Engineer: How does a nanobody grip a surface where exposed aromatic rings are bordered by acidic loops? It has to cover the greasy part while giving the nearby charges either partners or water. The target is an Imm33 domain-containing immunity protein from Bacteroidota.

Target sequence: MTYKFTDPANTACFVCNHVLNKQRSISYVTHEAEDGFWQFLCGQNDHPNDEDYKVISLEQVITIDASVNDLYDMPLGIGATRNNQSGKWEPFNLN

Starting nanobody: QVQLQESGGGLVQPGGSLRLSCAASGLEEQIYFAGWFRQAPGKEREFVAMIRIRSGSPDYADSVKGRFTISRDNGKNTVYLQMDSLKPEDTAVYYCAAFRKDRDGGVVRITPRSWGQGTQVTVSS

The predicted pose of the binder on its target:
């Protein structure tokens, strides 16, 4: 398993349960300027409960979906979306 | 505005224990998660523990799992970090943070709303 990020392997990441349980692919990613966290989400809006999110390490996220290694150099304050697991990442600025 | 005040830091010998408290005030926004982070001199801030306010279920960094326990008292708007078996590498300023859901289009992110000012923990022989 390849780890391309320069962030420490134990960097905290929010994930939704859909991603964690491999029910949906990762389609929405952010690198948060405020806390240095990454978020790896399914991109849908059906997360009403606090139990719908978990905090795991960046190393664990790579185990779930190694394709996010393509974002290894995404700077703080930037996010990326894609339509599906094989789609290209489209960057956007976080506000 | 949510304001957070940490307390309970101090100097302790290796193997000792400390209990940190984080009191919240000004809760006009819904806070879904609260957690502890730490920063040692010359290092980046690192995650320690997170607790879900409604359910009370926690997440821990691997480096503290089994030694630290996060808990909350919703009646007092307070989150605690019980730190046992402390090691010199636990030396850092410990920050409390509160997180909210932040809607951006159709996607909901978990973002920090407030940080405390920090409390020093020093583990030294």
């Amino acid at each position: 398993m390849t780890y391309k990020f320069t962030d420490p392997a134990n960097t905290a990441c929010f994930v939704c349960n859909h991603v964690l349980n491999k029910q949906r692919s990762i389609s929405y990613v952010t690198h948060e300027a405020e806390d240095g966290f990454w978020q790896f989400l399914c991109g849908q809006n059906d997360h009403p409960n606090d139990e719908d999110y978990k905090v795991i390490s960046l190393e664990q996220v790579i185990t779930i979906d190694a394709s996010v290694n393509d974002l290894y150099d995404m700077p703080l304050g930037i996010g990326a979306t894609r339509n599906n697991q094989s789609g290209k990442w489209e960057p956007f600025n976080l506000n | 505005q949510v304001q957070l005040q940490e307390s309970g830091g101090g100097l302790v010998q290796p193997g000792g224990s400390l209990r940190l408290s984080c009191a919240a005030s000004g809760l006009e926004e819904q806070i879904y998660f609260a957690g502890w982070f730490r920063q040692a001199p010359g290092k980046e801030r690192e995650f320690v523990a997170m607790i879900r306010i409604r359910s009370g279920s926690p997440d821990y960094a691997d480096s503290v799992k089994g030694r630290f326990t996060i808990s909350r008292d919703n009646g007092k708007n307070t989150v605690y970090l019980q730190m046992d078996s402390l090691k010199p590498e636990d030396t850092a300023v410990y920050y409390c943070a509160a997180f909210r859901k932040d809607r951006d289009g159709g996607v909901v992110r978990i973002t920090p709303r407030s940080w405390g000012q920090g409390t020093q923990v020093t583990v030294s022989s």

Analyst: The structures and binding outcomes here are all predictions, with no measured affinities behind them. Numbering is sequential along each chain, not by an antibody scheme. Each variant is compared with the working design, the best so far, which initially is the starting nanobody.

Engineer: Take S57V in the binder's CDR2. The serine hydrogen-bonds to target E51.

Analyst: That variant is predicted to bind worse. Valine makes no lasting contact, and binder R52 loses its salt bridge to target E51. With no hydroxyl to offer, valine probably makes a poor neighbor for the carboxylate.

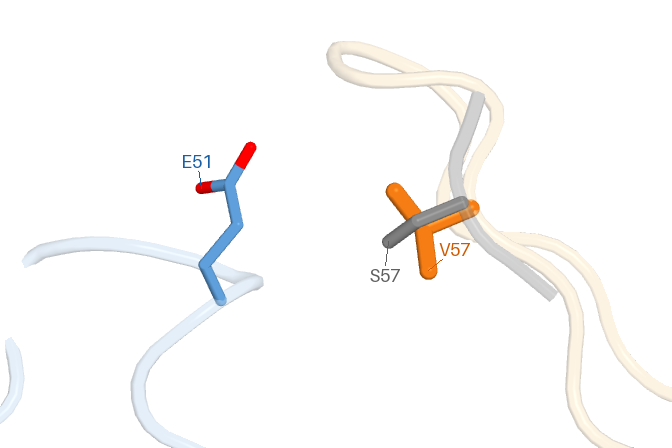
S57V beside target E51, with the old side chain gray, the new one orange and target residues blue. Each close-up shows one of several predicted models, with close polar atoms joined by dashes; the text goes by what most predictions agree on, which may be fewer bonds.

Engineer: What about R103Q in CDR3, where the arginine only grazes target N45?

Analyst: The score is essentially unchanged. Glutamine finds no stable partner, and binder M50 loses contact with target V55. The arginine apparently contributes little.

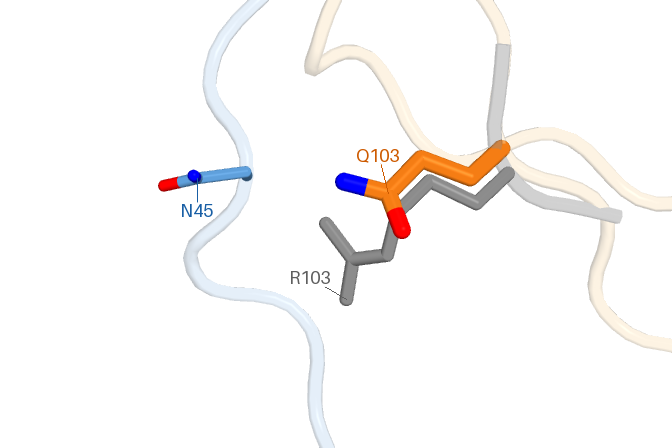
R103Q near target N45.

Engineer: I110, also in CDR3, rests against target F14 and Y53, and its backbone bonds to target Q39. What does I110L do?

Analyst: Predicted binding stays about level. The pose shifts, however, and leucine has no persistent contact. Binder Y32 and I53 gain contacts along the target's P48 to Y53 stretch, which may compensate.

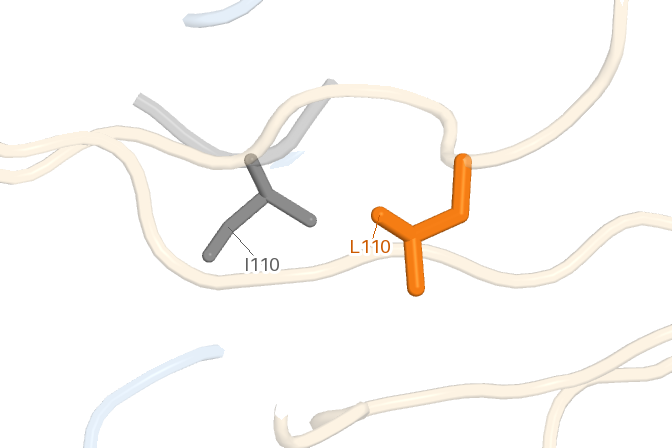
I110L, with the old binder laid onto the new pose and no target residue close enough to draw.

Engineer: And G106S? This CDR3 glycine lightly brushes target Q44 and N45.

Analyst: It makes no real difference to the score. Serine brushes the same pair, and its hydroxyl adds no bond.

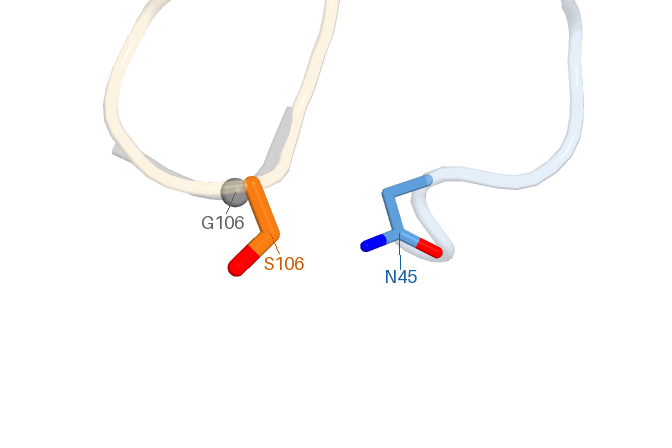
G106S near target N45.

Engineer: How does I110V fare, shortening the side chain that meets target F14 and Y53?

Analyst: It is predicted to bind about as well as the working design. Again the pose moves and position 110 disengages. Binder V107 takes over the contacts with target F14 and Q39, so the level result may reflect a rearranged loop more than interchangeable side chains.

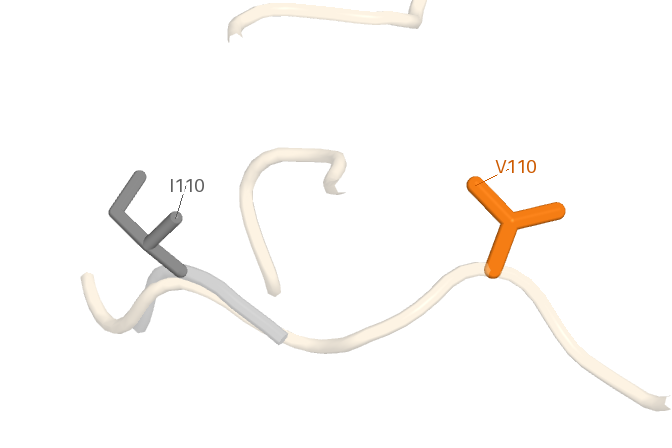
I110V, with the old binder laid onto the new pose and no target residue near enough to show.

Engineer: G106Y puts a ring where glycine skims target Q44 and N45. What follows?

Analyst: The variant is neither superior nor inferior by the score. Tyrosine does lie against both residues, but covering these polar side chains seems to earn little.

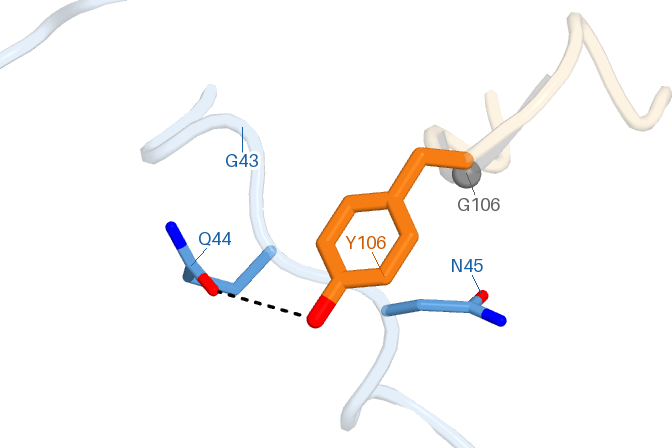
G106Y with target G43, Q44 and N45.

Engineer: Does G106R change things at that same light contact?

Analyst: Predicted binding holds steady. Arginine only skims target Q44 and N45. With small, aromatic and charged replacements all tolerated, this position looks permissive.

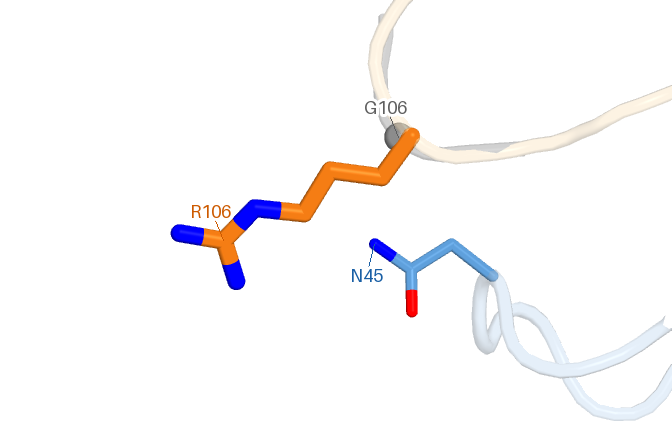
G106R near target N45.

Engineer: R52 in CDR2 lies against target D50 and E51, forms a salt bridge with E51 and bonds to the backbone of Y53, close to the positive K54. What about R52G?

Analyst: The score hardly moves. Glycine retains only a faint contact with target D50, and binder S55 and S57 lose their bonds to target E51. New contacts from binder Y32 and I53, plus relief from the neighboring like charge, may offset those losses.

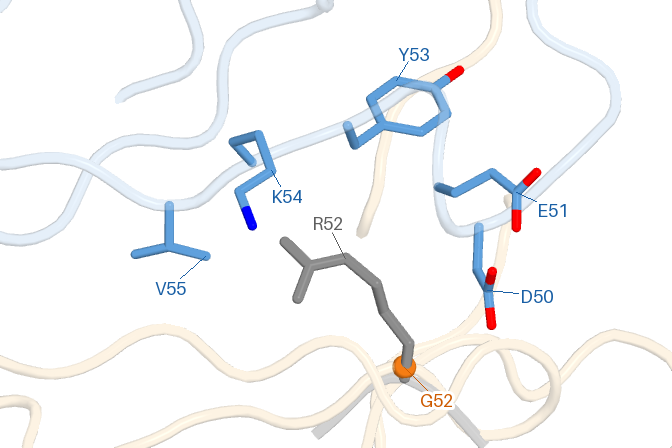
R52G with target D50, E51, Y53, K54 and V55.

Engineer: D104R reverses a charge in CDR3, where the aspartate hydrogen-bonds to target Y28. How does it compare?

Analyst: It is predicted to bind better and becomes the working design. Arginine itself only grazes target N95, but the backbones of binder G106 and V108 now bond to target N45, while V108 gives up its bond to target Y53. The benefit may come from a resettled loop, or from a charge better suited to an acidic target.

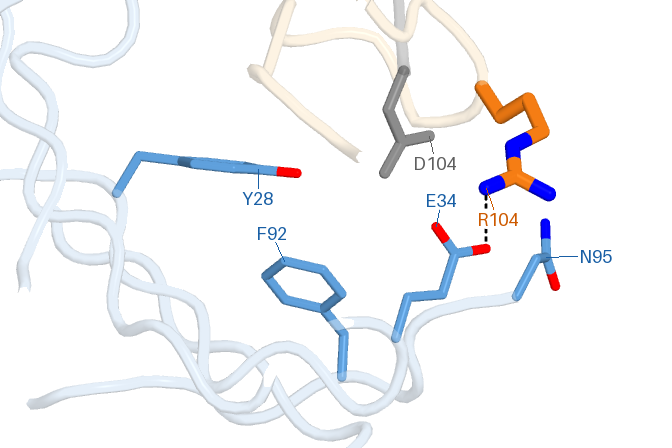
D104R with target Y28, E34, F92 and N95.

Engineer: What does R52G do with R104 present? Here R52 bonds to the backbones of target D50 and Y53 and lies against D50, E51 and the like-charged K54.

Analyst: The two designs are about equal by the score. Glycine scarcely reaches target D50, and both serine bonds to target E51 disappear. Binder I53 bonds to target D50 and binder S57 to target K54, plausibly making up the difference.

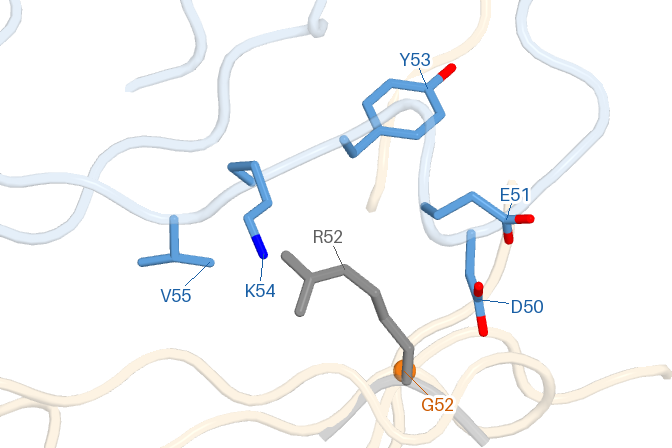
R52G in the R104 design, with target D50, E51, Y53, K54 and V55.

Engineer: In CDR1, F33 sits against target F14 and Y53. What happens with F33L?

Analyst: This variant is superior by the score, so the working design now carries L33 and R104. Leucine keeps the contact with target F14, while binder K101 settles against target Y53 and binder S55 against target D50. A smaller hydrophobic side chain may let its neighbors fit more closely, although some other contacts are lost.

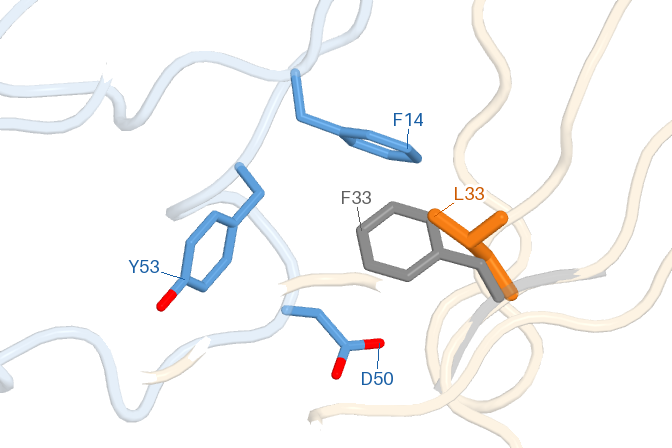
F33L with target F14, D50 and Y53.

Engineer: Consider V108N in CDR3. The valine's backbone bonds to target N45.

Analyst: Predicted binding is far worse. Asparagine still bonds to target N45, but binder R52 loses its salt bridge and binder F99 leaves target F37. The local contacts don't explain so large a drop; perhaps the branched valine helps shape the loop.

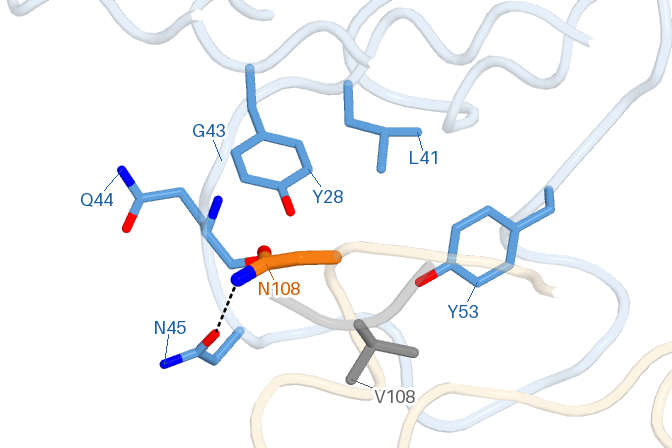
V108N with target Y28, L41, G43, Q44, N45 and Y53.

Engineer: And R52G alongside both L33 and R104? The arginine now has a salt bridge to target E51, bonds to the D50 and Y53 backbones, and rests against D50 and K54.

Analyst: Here the variant is far inferior by the score. Glycine hardly meets target D50, and binder S55 loses contacts with target D50 and E51. The bond from binder I53 that appeared in both earlier cases is not gained, which may leave the loss uncompensated. A substitution tolerated in one design can be costly in a close relative.

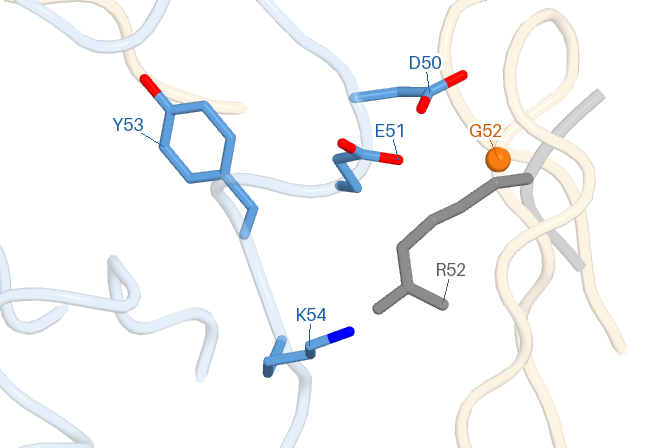
R52G in the L33 and R104 design, with target D50, E51, Y53 and K54.

Engineer: S55 in CDR2 hydrogen-bonds to target D50 and E51 and nestles against D50. What about S55K?

Analyst: It is predicted to bind much the same. Lysine touches target D50 without those hydrogen bonds, and binder R52 loses its salt bridge. General attraction to the acidic loop may balance the missing bonds.

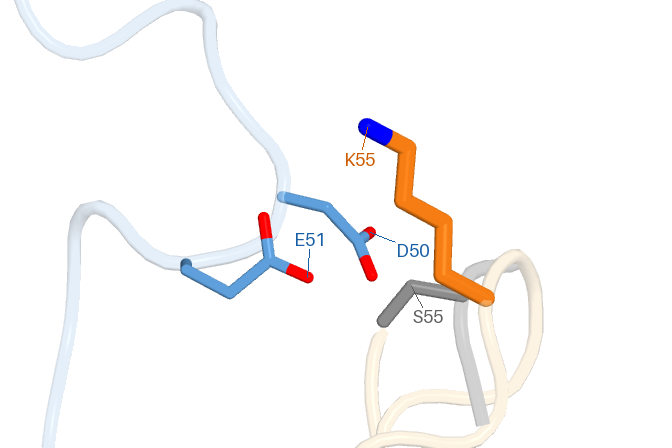
S55K beside target D50 and E51.

Engineer: P112, late in CDR3, leans on target E34 and D35. How does P112L do?

Analyst: The score stays about where it was. Leucine meets both residues, and binder E46 and V108 gain bonds to target N10 and Y53, respectively. Proline's rigid ring seems dispensable.

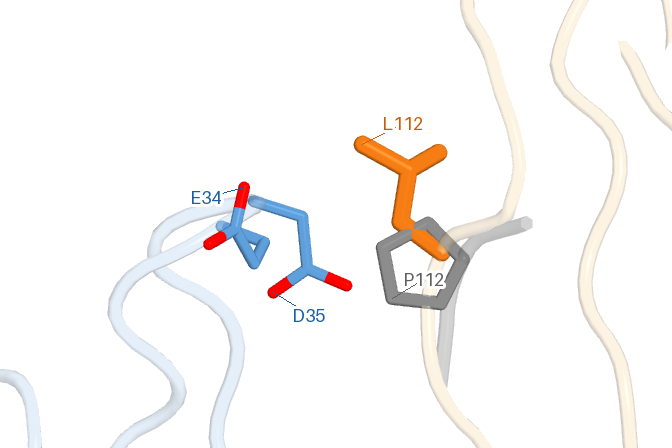
P112L beside target E34 and D35.

Engineer: In CDR1, binder Y32 lies against target D50 and Y53 and bonds to the D50 backbone. What comes of Y32N?

Analyst: The prediction is for much worse binding. Asparagine touches and bonds to target D50 but misses Y53, and binder L33 loses target F14. Even a new salt bridge from binder K101 to target D50 does not rescue it, suggesting that the ring's coverage matters.

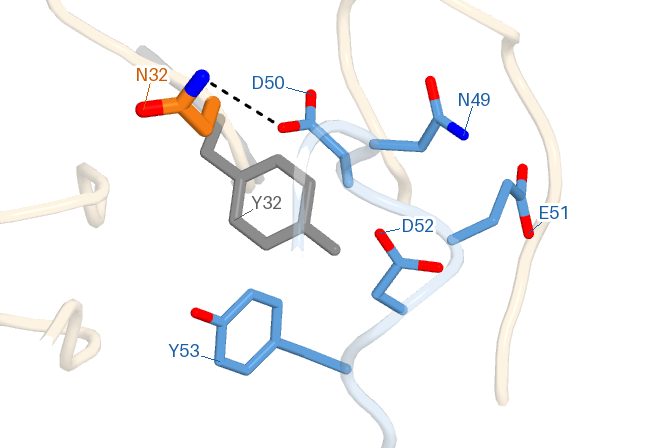
Y32N with target N49, D50, E51, D52 and Y53.

Engineer: What about P112H, at the proline touching target E34 and D35?

Analyst: That one is inferior by the score. Histidine keeps only target E34, and binder R109 loses contact with target Y28 and L94. Since leucine is tolerated, histidine's flat, polar ring is a likelier problem than the removal of proline.

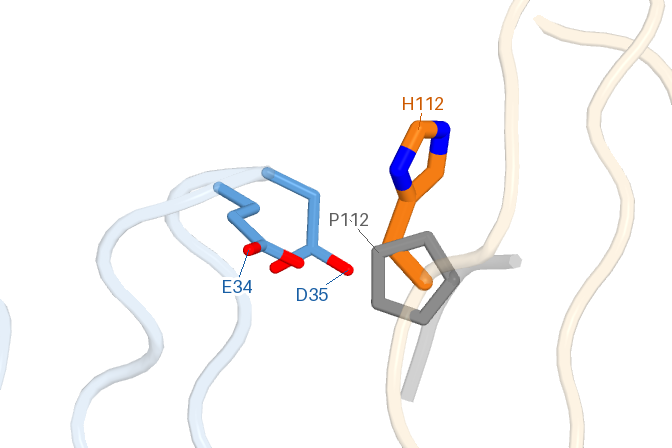
P112H beside target E34 and D35.

Engineer: F99 in CDR3 contacts target F14 and F37. How does F99N compare?

Analyst: It is predicted to bind far worse. Asparagine holds neither ring, and binder R52 loses its salt bridge. A short, polar amide probably cannot replace the hydrophobic surface that phenylalanine supplies.

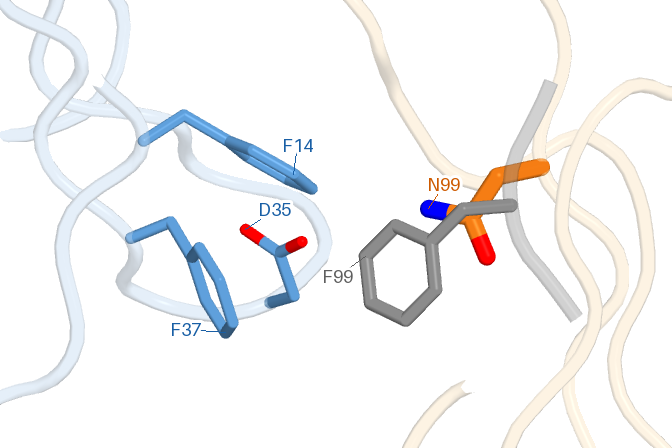
F99N with target F14, D35 and F37.

Engineer: And Y32I, replacing the tyrosine that touches target Y53 and both touches and bonds to target D50?

Analyst: By the score, it is inferior. Isoleucine keeps target Y53 but loses D50, and binder R52's salt bridge goes too. Asparagine and isoleucine each preserve one of the two partners, so tyrosine likely succeeds by serving both.

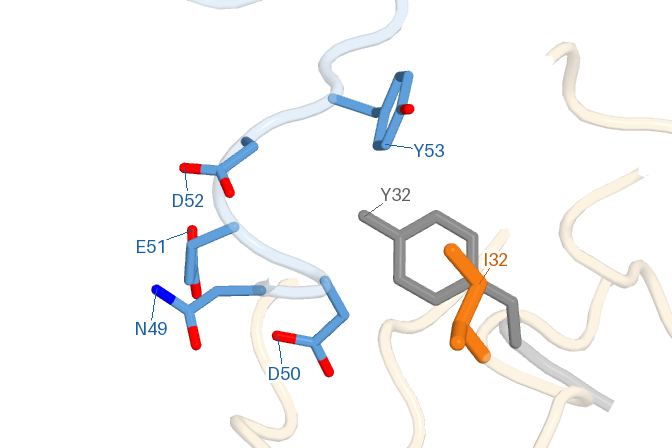
Y32I with target N49, D50, E51, D52 and Y53.

Engineer: Which design comes out best overall?

Analyst: The one carrying F33L and D104R. It is predicted to bind far better than the starting nanobody, and its interface is modelled with confidence.

Final sequence: QVQLQESGGGLVQPGGSLRLSCAASGLEEQIYLAGWFRQAPGKEREFVAMIRIRSGSPDYADSVKGRFTISRDNGKNTVYLQMDSLKPEDTAVYYCAAFRKDRRGGVVRITPRSWGQGTQVTVSS

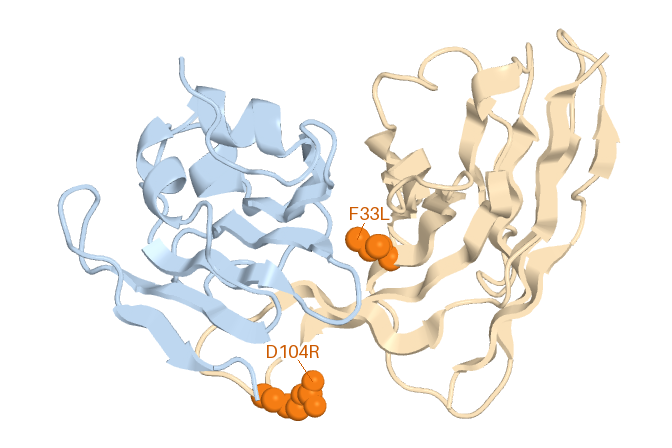
The whole final complex, with the target pale blue, the binder pale orange and the side chains that differ from the start as orange spheres.

Engineer: So what does this target want from a binder?

Analyst: The predictions favor hydrophobic cover for target F14, F37 and Y53, supplied by binder L33, F99 and I110, with leucine preferred over phenylalanine at 33. The binder's framework extends that cover through its own F37 and F47, although those go untested. Along the acidic loop at target D50 and E51, the predictions favor hydrogen-bond donors: tyrosine at binder 32, serine at 57 and, in the final design, arginine at 52.

In CDR3, they favor arginine over aspartate at 104, valine at 108, and proline or leucine at 112. Binder positions 55, 103 and 106 tolerate the replacements tried, while those at 110 score similarly but shift the pose. The things to avoid are asparagine at 32, 99 or 108, isoleucine at 32, valine at 57, histidine at 112, and glycine at 52 once L33 and R104 are both in place.